Designing a minibinder against a Fusobacterium Rrf2 regulator

The target is an Rrf2 family transcriptional regulator from Fusobacterium, possibly one domain of it.

Target sequence: MKLIQETTSAIKIISYLKTLAPGEIANAREISEKENLSLKFTLKILRKLCNHEIAQSYRGIKGGFCLIKEKISIYELGKIFQQDLKLTNNFESSTYSENIKEKLKEAEKLMQTLLDTITI

The site combines a helical face, running from Ile100 to Leu115, with loop residues such as Met1, Leu3 and Leu87. Our 69-residue binder meets it mainly through its second and third helices.

Starting binder: DEEDEEDLAEFAKLVFQGDYDTMRKFLLELLERNKDISPQSKFYLLTRYFRYFLRAARRSAARSRRRSQ

Co-folded model of the target and the binder:
């Protein structure tokens, strides 16, 4: 399982927004320059973060973005940008005994729970 | 490097035994030992252990098929 560019860029953007002082916001150009991302790609990520209530946008000449969610997990971001952070594909195949399949499901649930504790 | 393989083998053993309380404690301690690394690094650290177990389970299943044929 691998984190895709959208997810890793979202981590960078969120990490930057977390460095802002209370009440500060950052515009998309500032964010894109700081994180070495294109402006268009940065806006794409920010729009998704806003749509999922992780960030909020403000209009106007001094407008920009800020975080509105206090804790954001890497598992949550993966679900937003990659659709599925399933640790295994096709482990339901006939190559595993039912006992092994049950152990894999339990281990996968535990790993997903622990991944959800990794905050940005 | 050799220490990493011992940790991975211990994790696989815990999953095969079904001792999930011990496995949970193992992984939580692993994260605590590595609390200062990036979130991305923590993600890959955890998923490396699960991928190692999957490879061990596939090798075990393949051996069982050969013997049954």
């Amino acid at each position: 399982m691998k984190l895709i560019q959208e997810t890793t860029s979202a981590i960078k953007i969120i990490s930057y927004l977390k460095t802002l002082a209370p009440g500060e916001i950052a515009n998309a150009r500032e964010i894109s320059e700081k994180e070495n991302l294109s402006l268009k790609f940065t806006l794409k990520i920010l729009r998704k973060l806003c749509n999922h209530e992780i960030a909020q946008s403000y209009r106007g000449i001094k407008g920009g973005f800020c975080l509105i969610k206090e804790k954001i997990s890497i598992y949550e971001l993966g679900k937003i940008f990659q659709q599925d952070l399933k640790l295994t594909n096709n482990f339901e195949s006939s190559t595993y005994s039912e006992n092994i399949k049950e152990k894999l499901k339990e281990a996968e649930k535990l790993m997903q729970t622990l991944l959800d504790t990794i905050t940005i | 490097d050799e220490e990493d393989e011992e940790d991975l083998a211990e994790f696989a053993k815990l999953v095969f035994q079904g001792d999930y309380d011990t496995m949970r404690k193992f992984l939580l301690e692993l994260l605590e030992r590595n609390k200062d690394i990036s979130p991305q690094s923590k993600f890959y650290l955890l998923t490396r252990y699960f991928r190692y177990f999957l490879r061990a389970a596939r090798r075990s299943a393949a051996r069982s098929r050969r013997r049954s044929q």

All structures and binding effects here are computed, not measured. Each mutant is compared with the parent, the best design so far. Mutations are always in the binder, and the residues they contact belong to the target.

We begin with Phe16 to Tyr, Pro39 to Ser, Phe43 to Ser and Phe50 to Val. Predicted binding falls sharply, and no reliable pose emerges. In the parent, Phe43 lies against target Met1, Leu3, Ile74 and Leu115, while Phe50 reaches from Leu87 to Met111. Shrinking both rings plausibly removes much hydrophobic contact.

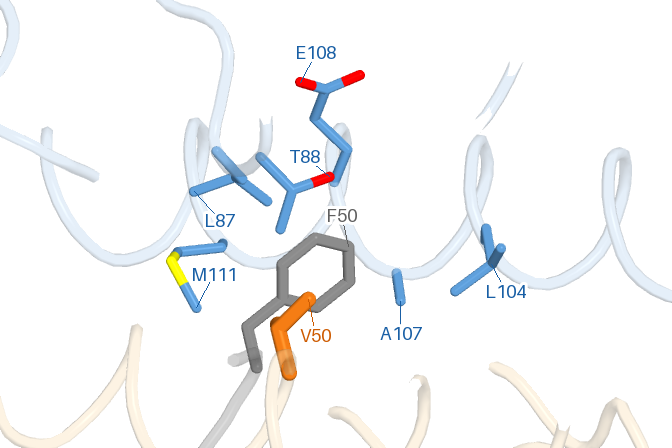
Phe50 to Val near target Leu87, Thr88 and Met111, with the old side chain gray, the new one orange and target residues blue. Each close-up shows one of several predicted models, with close polar atoms joined by dashes; the text counts only contacts that most of the models share.

Take Phe16 to Asp, Leu27 to Ile, Phe43 to Met and Ala61 to Tyr: this mutant is predicted to bind far worse. Tyr61 adds a hydrogen bond to the Thr95 backbone, but Asp16 loses Ile100 and Lys103, Ile27 keeps only Leu114, and Met43 lets go of Met1.

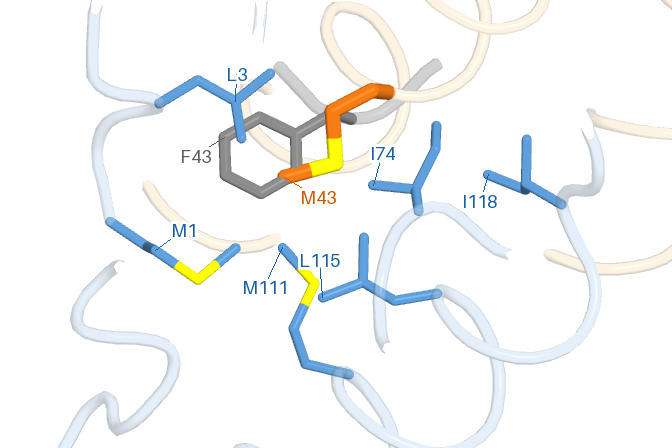
Phe43 to Met beside target Met1, Leu3, Ile74 and Leu115.

For Thr22 to Gly, Thr47 to Met, Phe50 to Ile and Ala61 to Ile, computed affinity is higher. Met47 trades threonine's Leu87 contact for Met1, Met111 and Leu115, and Ile61 reaches Asn99 and Ile100. Ile50 covers less than the ring did, and position 22 stays off the interface. Longer nonpolar side chains at 47 and 61 may explain the gain. This mutant becomes the parent, with all four mutations.

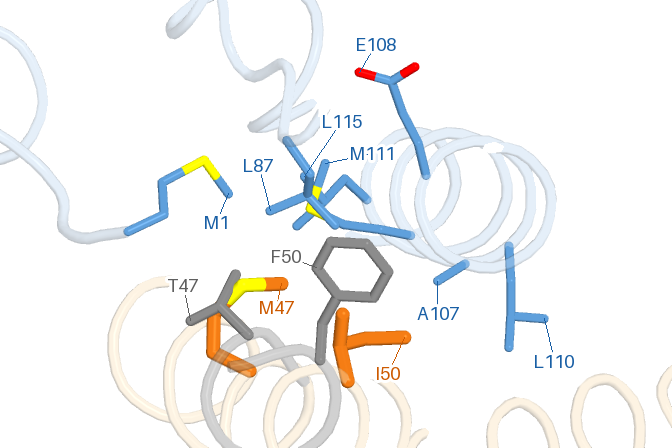
Phe50 to Ile and Thr47 to Met among target Met1, Leu87, Met111 and Leu115.

With Leu28 to Ala and Phe43 to Tyr, predicted binding moves downward. Tyr43 keeps most of the ring's partners and hydrogen-bonds to the Met1 backbone, but Ala28 hardly reaches Leu114. Either the lost packing or the cost of burying a hydroxyl could be responsible.

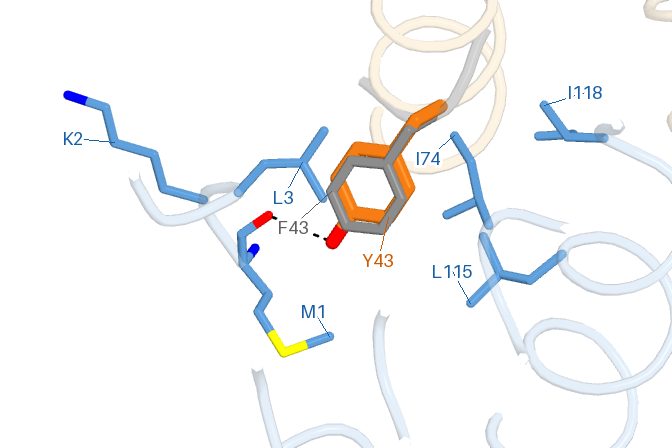
Phe43 to Tyr near target Met1, Leu3 and Ile74.

The mutant with Arg24 to Gln and Phe43 to Arg is expected to bind much less well, and its placement is uncertain. Arg24 had rested on Leu110, and a charge at 43 probably suits that greasy pocket poorly.

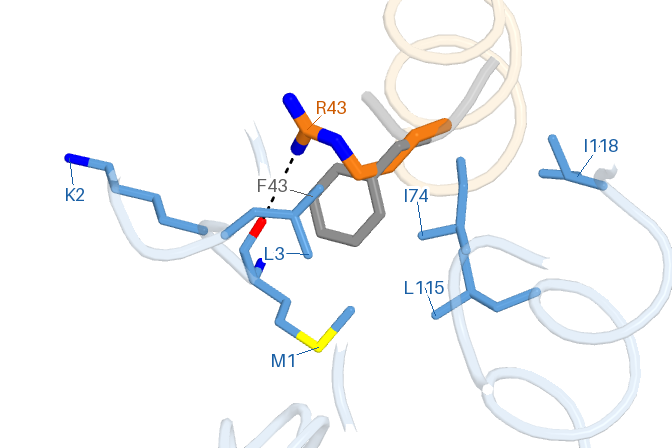
Phe43 to Arg near target Leu3, Ile74 and Leu115.

Leu31 to Tyr with Ile61 to Val gives far lower modelled affinity and no trustworthy pose. The parent's Leu31 touches Leu114 and Ile118, and Ile61 touches Asn99 and Ile100, but these contacts alone do not explain so large a fall.

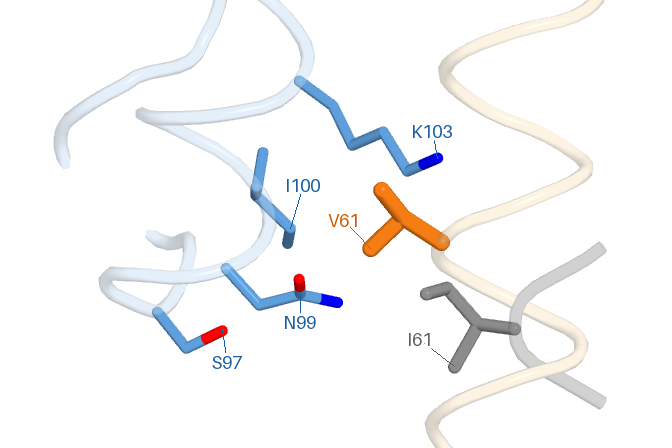
Ile61 to Val beside target Asn99 and Ile100.

Phe43 to Trp and Phe53 to Trp send predicted binding down. Trp43 loses Lys2 but adds Leu85 and a hydrogen bond to the Met1 backbone, while Trp53 adds Leu110. The contacts offer no clear reason, so more contact need not mean a better fit.

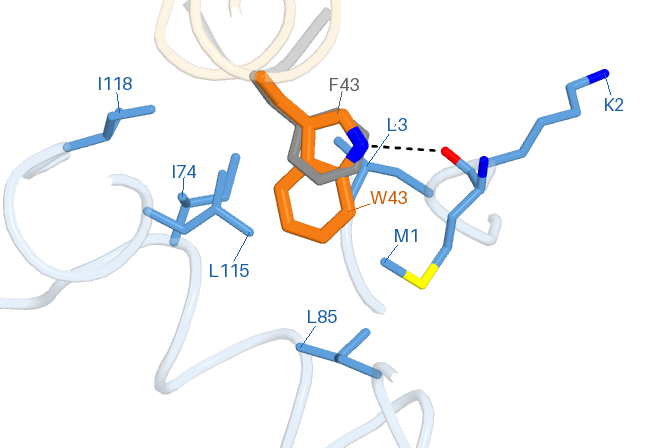
Phe43 to Trp near target Met1, Leu85 and Leu115.

Combine Tyr20 to Gln, Leu27 to Ala, Phe43 to Leu and Ile50 to Trp, and the binder is predicted to hold far less tightly. The pose shifts. Trp50 hydrogen-bonds to the Leu87 backbone and spreads onto Thr88, Ala107 and Glu108, but Leu43 keeps only Leu3 and Ile74, and Ala27 loses Leu110.

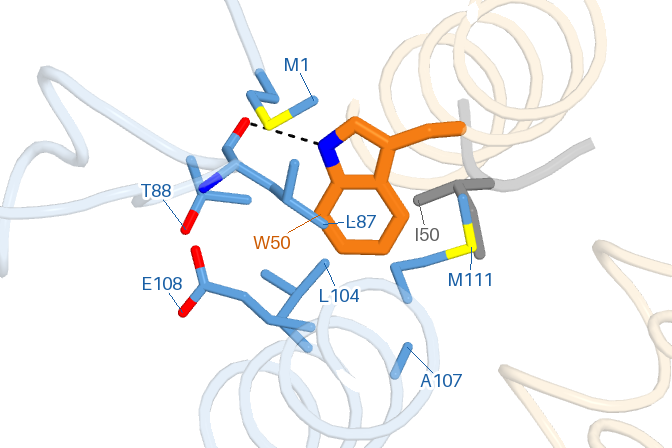
Ile50 to Trp among target Leu87, Thr88, Ala107 and Met111.

For Leu28 to Ile, Phe43 to Leu, Tyr44 to Phe and Ile50 to Lys, computed affinity is far below the parent's. Leu43 retains just Ile74, and Phe44, lacking the hydroxyl, loses the hydrogen bond to the Leu3 backbone along with its packing. Lys50 bonds to the Lys86 backbone but abandons Leu110 and Met111.

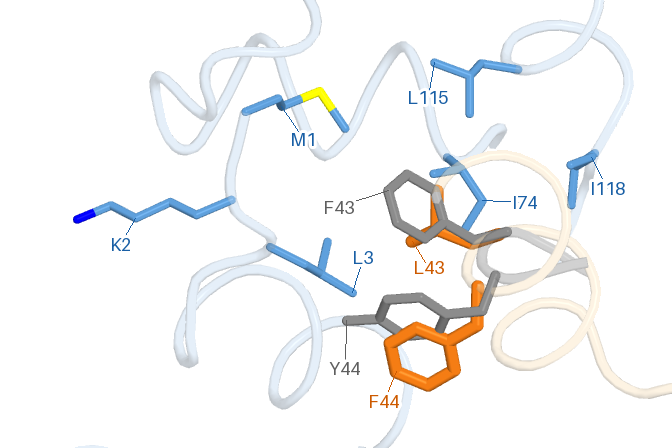
Phe43 to Leu and Tyr44 to Phe near target Lys2, Leu3 and Ile74.

Under Leu27 to Ile and Phe43 to Ile, predicted binding drops steeply, with no dependable pose. Both stay hydrophobic, so shape may be the issue: isoleucine branches near the backbone and may not reach as the originals do.

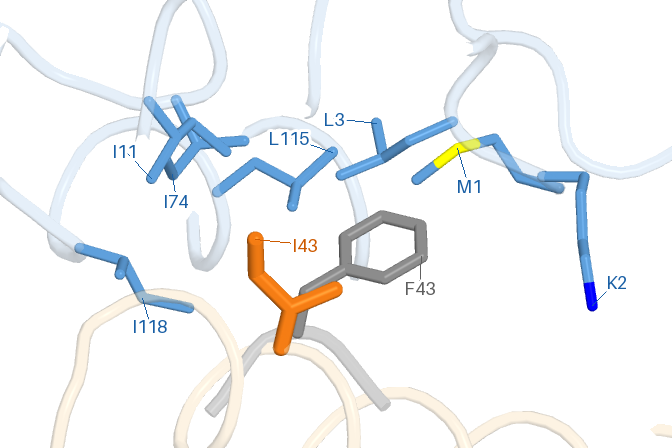
Phe43 to Ile near target Leu3, Ile74 and Leu115.

Next come Lys42 to Trp and Phe43 to Asp, a mutant expected to bind far worse. It finds no convincing pose. Lys42 had lain against Ile118, and a carboxylate at 43 would likely be costly to bury among nonpolar residues.

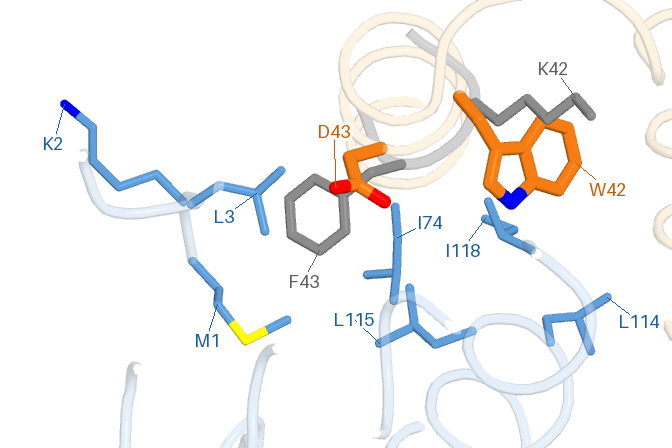
Phe43 to Asp and Lys42 to Trp, laid onto the parent's pose, near target Ile74, Leu115 and Ile118.

Arg24 to Trp, Leu27 to Arg, Leu31 to Asn and Ile50 to His yield much lower modelled affinity and no settled placement. Polar groups replace side chains that covered Leu110, Met111, Leu114 and Ile118, probably a poor match for this oily face.

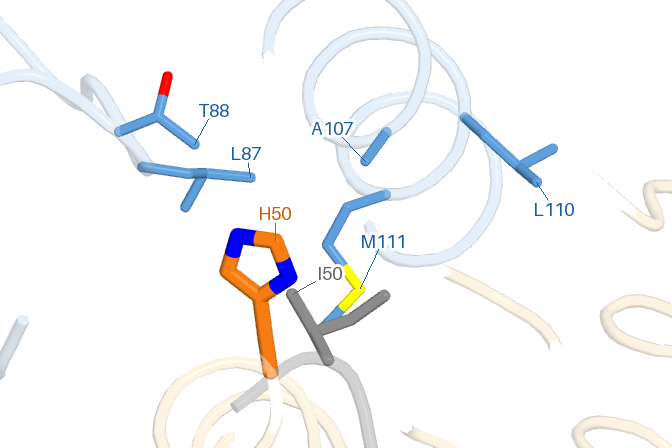
Ile50 to His near target Leu87, Leu110 and Met111.

With Phe43 to Val and Arg51 to Tyr, the predicted direction is downward. Tyr51 gains a hydrogen bond to the Met1 backbone, but the smaller Val43 misses Met1 and Lys2, and binder Tyr44 loses its bond to Leu3.

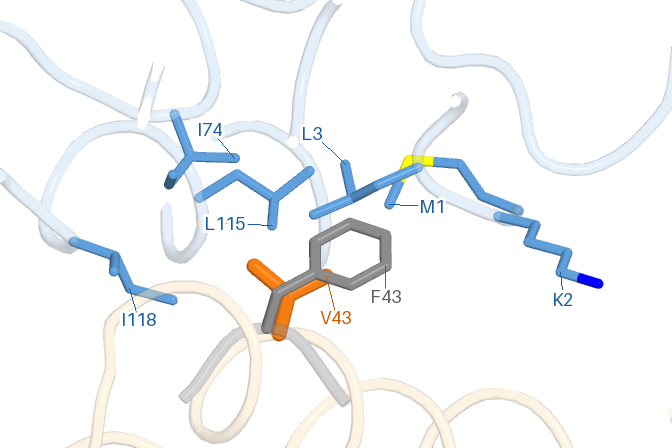
Phe43 to Val beside target Leu3, Ile74 and Leu115.

The mutant carrying Leu28 to Ile, Leu31 to Trp, Phe43 to Ala and Arg58 to Leu is predicted to bind worse. Ala43 only grazes the target, and the binder repositions, with Trp31 reaching Ile74, Ile118 and Ile120. That ring may partly replace the missing phenylalanine.

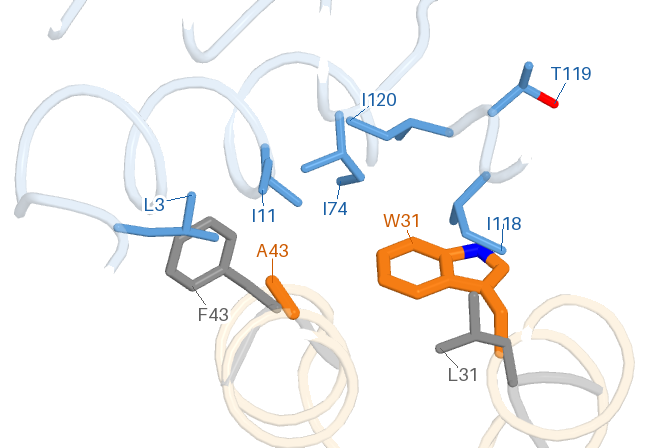
Phe43 to Ala and Leu31 to Trp, with the old binder laid onto the new pose, near target Leu3, Ile74 and Ile118.

For Leu27 to Ile, Leu31 to Glu, Ile50 to Tyr and Arg58 to Phe, expected affinity is far lower. Tyr50 picks up Thr88 and Phe58 meets Tyr96, but Glu31 gives up Leu114 and Ile118, and Ile27 loses Leu110. The second helix's weakened grip may outweigh the additions.

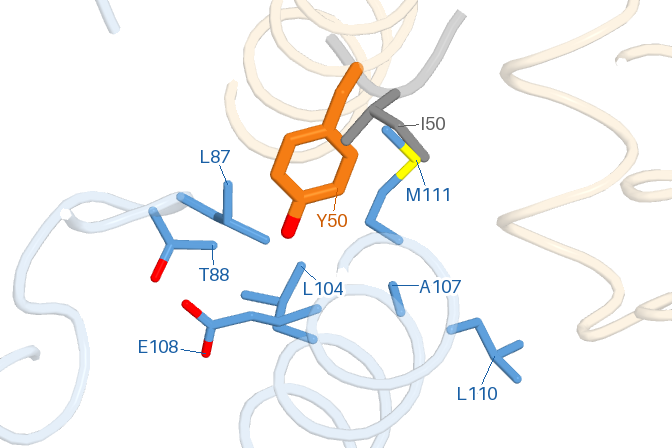
Ile50 to Tyr among target Leu87, Thr88 and Met111.

Ile50 to Met with Ile61 to Val leaves predicted binding about level. Met50 keeps Met111 while exchanging Leu87 and Leu110 for Ala107 and Glu108, and Val61 moves to Thr95 and Tyr96. The parent stays. Valine at 61 is tolerated here, which casts suspicion on Tyr31 in the earlier pairing.

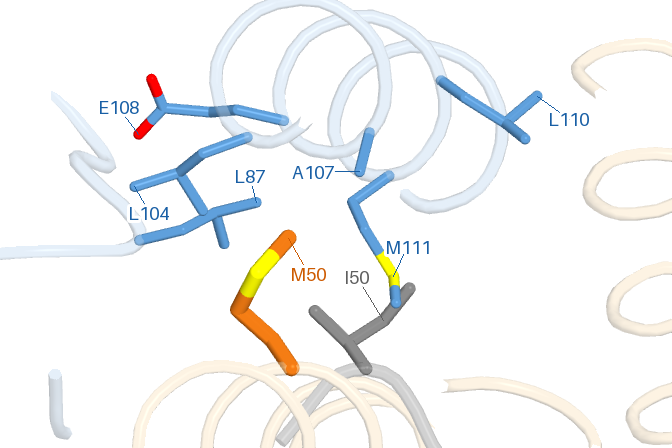
Ile50 to Met near target Ala107, Glu108 and Met111.

Take Tyr20 to Leu, Arg24 to Glu, Phe43 to Glu and Phe53 to Leu: this one is predicted to bind far more weakly, without a credible pose. Tyr20 and Phe53 had touched Glu106. Acids now replace the partners of Leu110 and the Ile74 pocket, plausibly disfavoring burial.

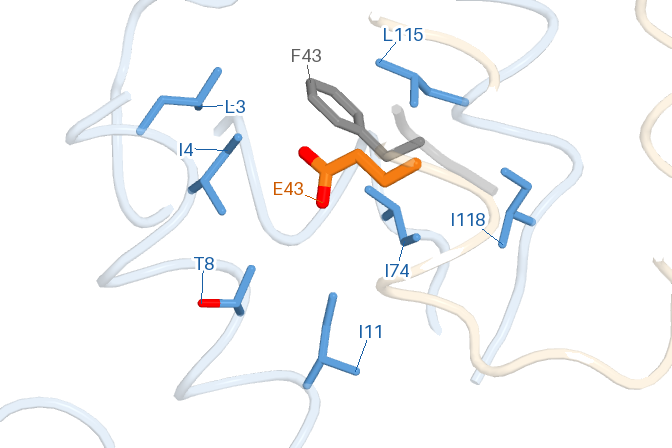
Phe43 to Glu near target Leu3, Ile74 and Leu115.

With Gln40 to Ile and Ile50 to Trp, computed affinity is higher. Ile40 keeps Leu3 and Ile11 and adds Thr8. Trp50 loses Leu110 but spans Leu87, Thr88, Leu104, Ala107, Glu108 and Met111, and its ring NH can supply the hydrogen bond to the Leu87 backbone. Neither mutation is tested alone, though the earlier Trp50 mutant may have suffered from its other changes. Both are kept.

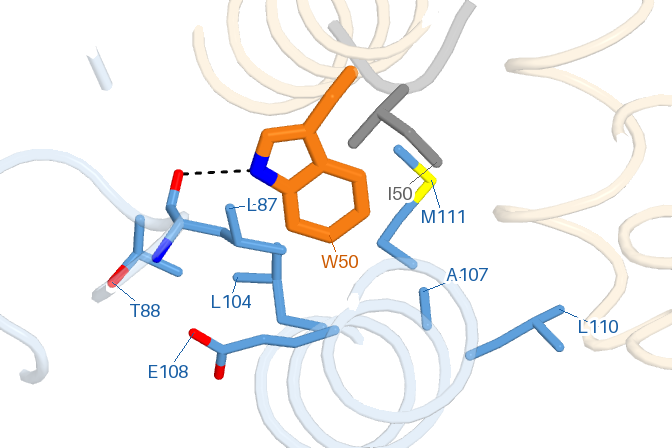
Ile50 to Trp among target Leu87, Thr88, Leu104 and Met111.

This last mutant is the best design, predicted to bind far better than the start and with a confidently modelled interface. It carries Gly22, Ile40, Met47, Trp50 and Ile61.

Final binder: DEEDEEDLAEFAKLVFQGDYDGMRKFLLELLERNKDISPISKFYLLMRYWRYFLRAARRSIARSRRRSQ

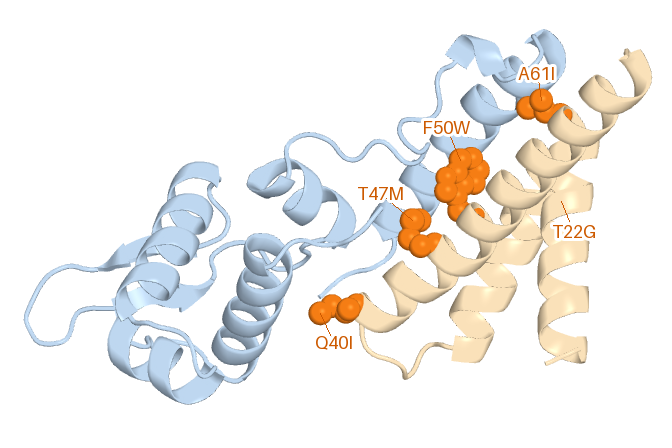
The final complex, target pale blue and binder pale orange, with side chains that differ from the start as orange spheres.

The predictions favor a well-fitted hydrophobic face on the binder's third helix. Phe43 suits the pocket of target Met1, Leu3, Ile74 and Leu115: every mutant replacing it fares worse, although each has other mutations too. Position 50 accepts several nonpolar side chains, with tryptophan in the best design, bridging the target's Leu87 loop and Met111 helix. Around them, the favored binder has Ile40 against Leu3 and Ile11, Met47 against Met1 and Leu115, Ile61 by Tyr96, and Tyr44 bonded to the Leu3 backbone.

On the second helix, the predictions favor keeping leucines at 27, 28 and 31, near target Leu114 and Ile118. They disfavor charges at binder positions 27, 31, 43 and 50, smaller or bulkier replacements for Phe43, and new hydrogen bonds gained at the expense of nonpolar packing.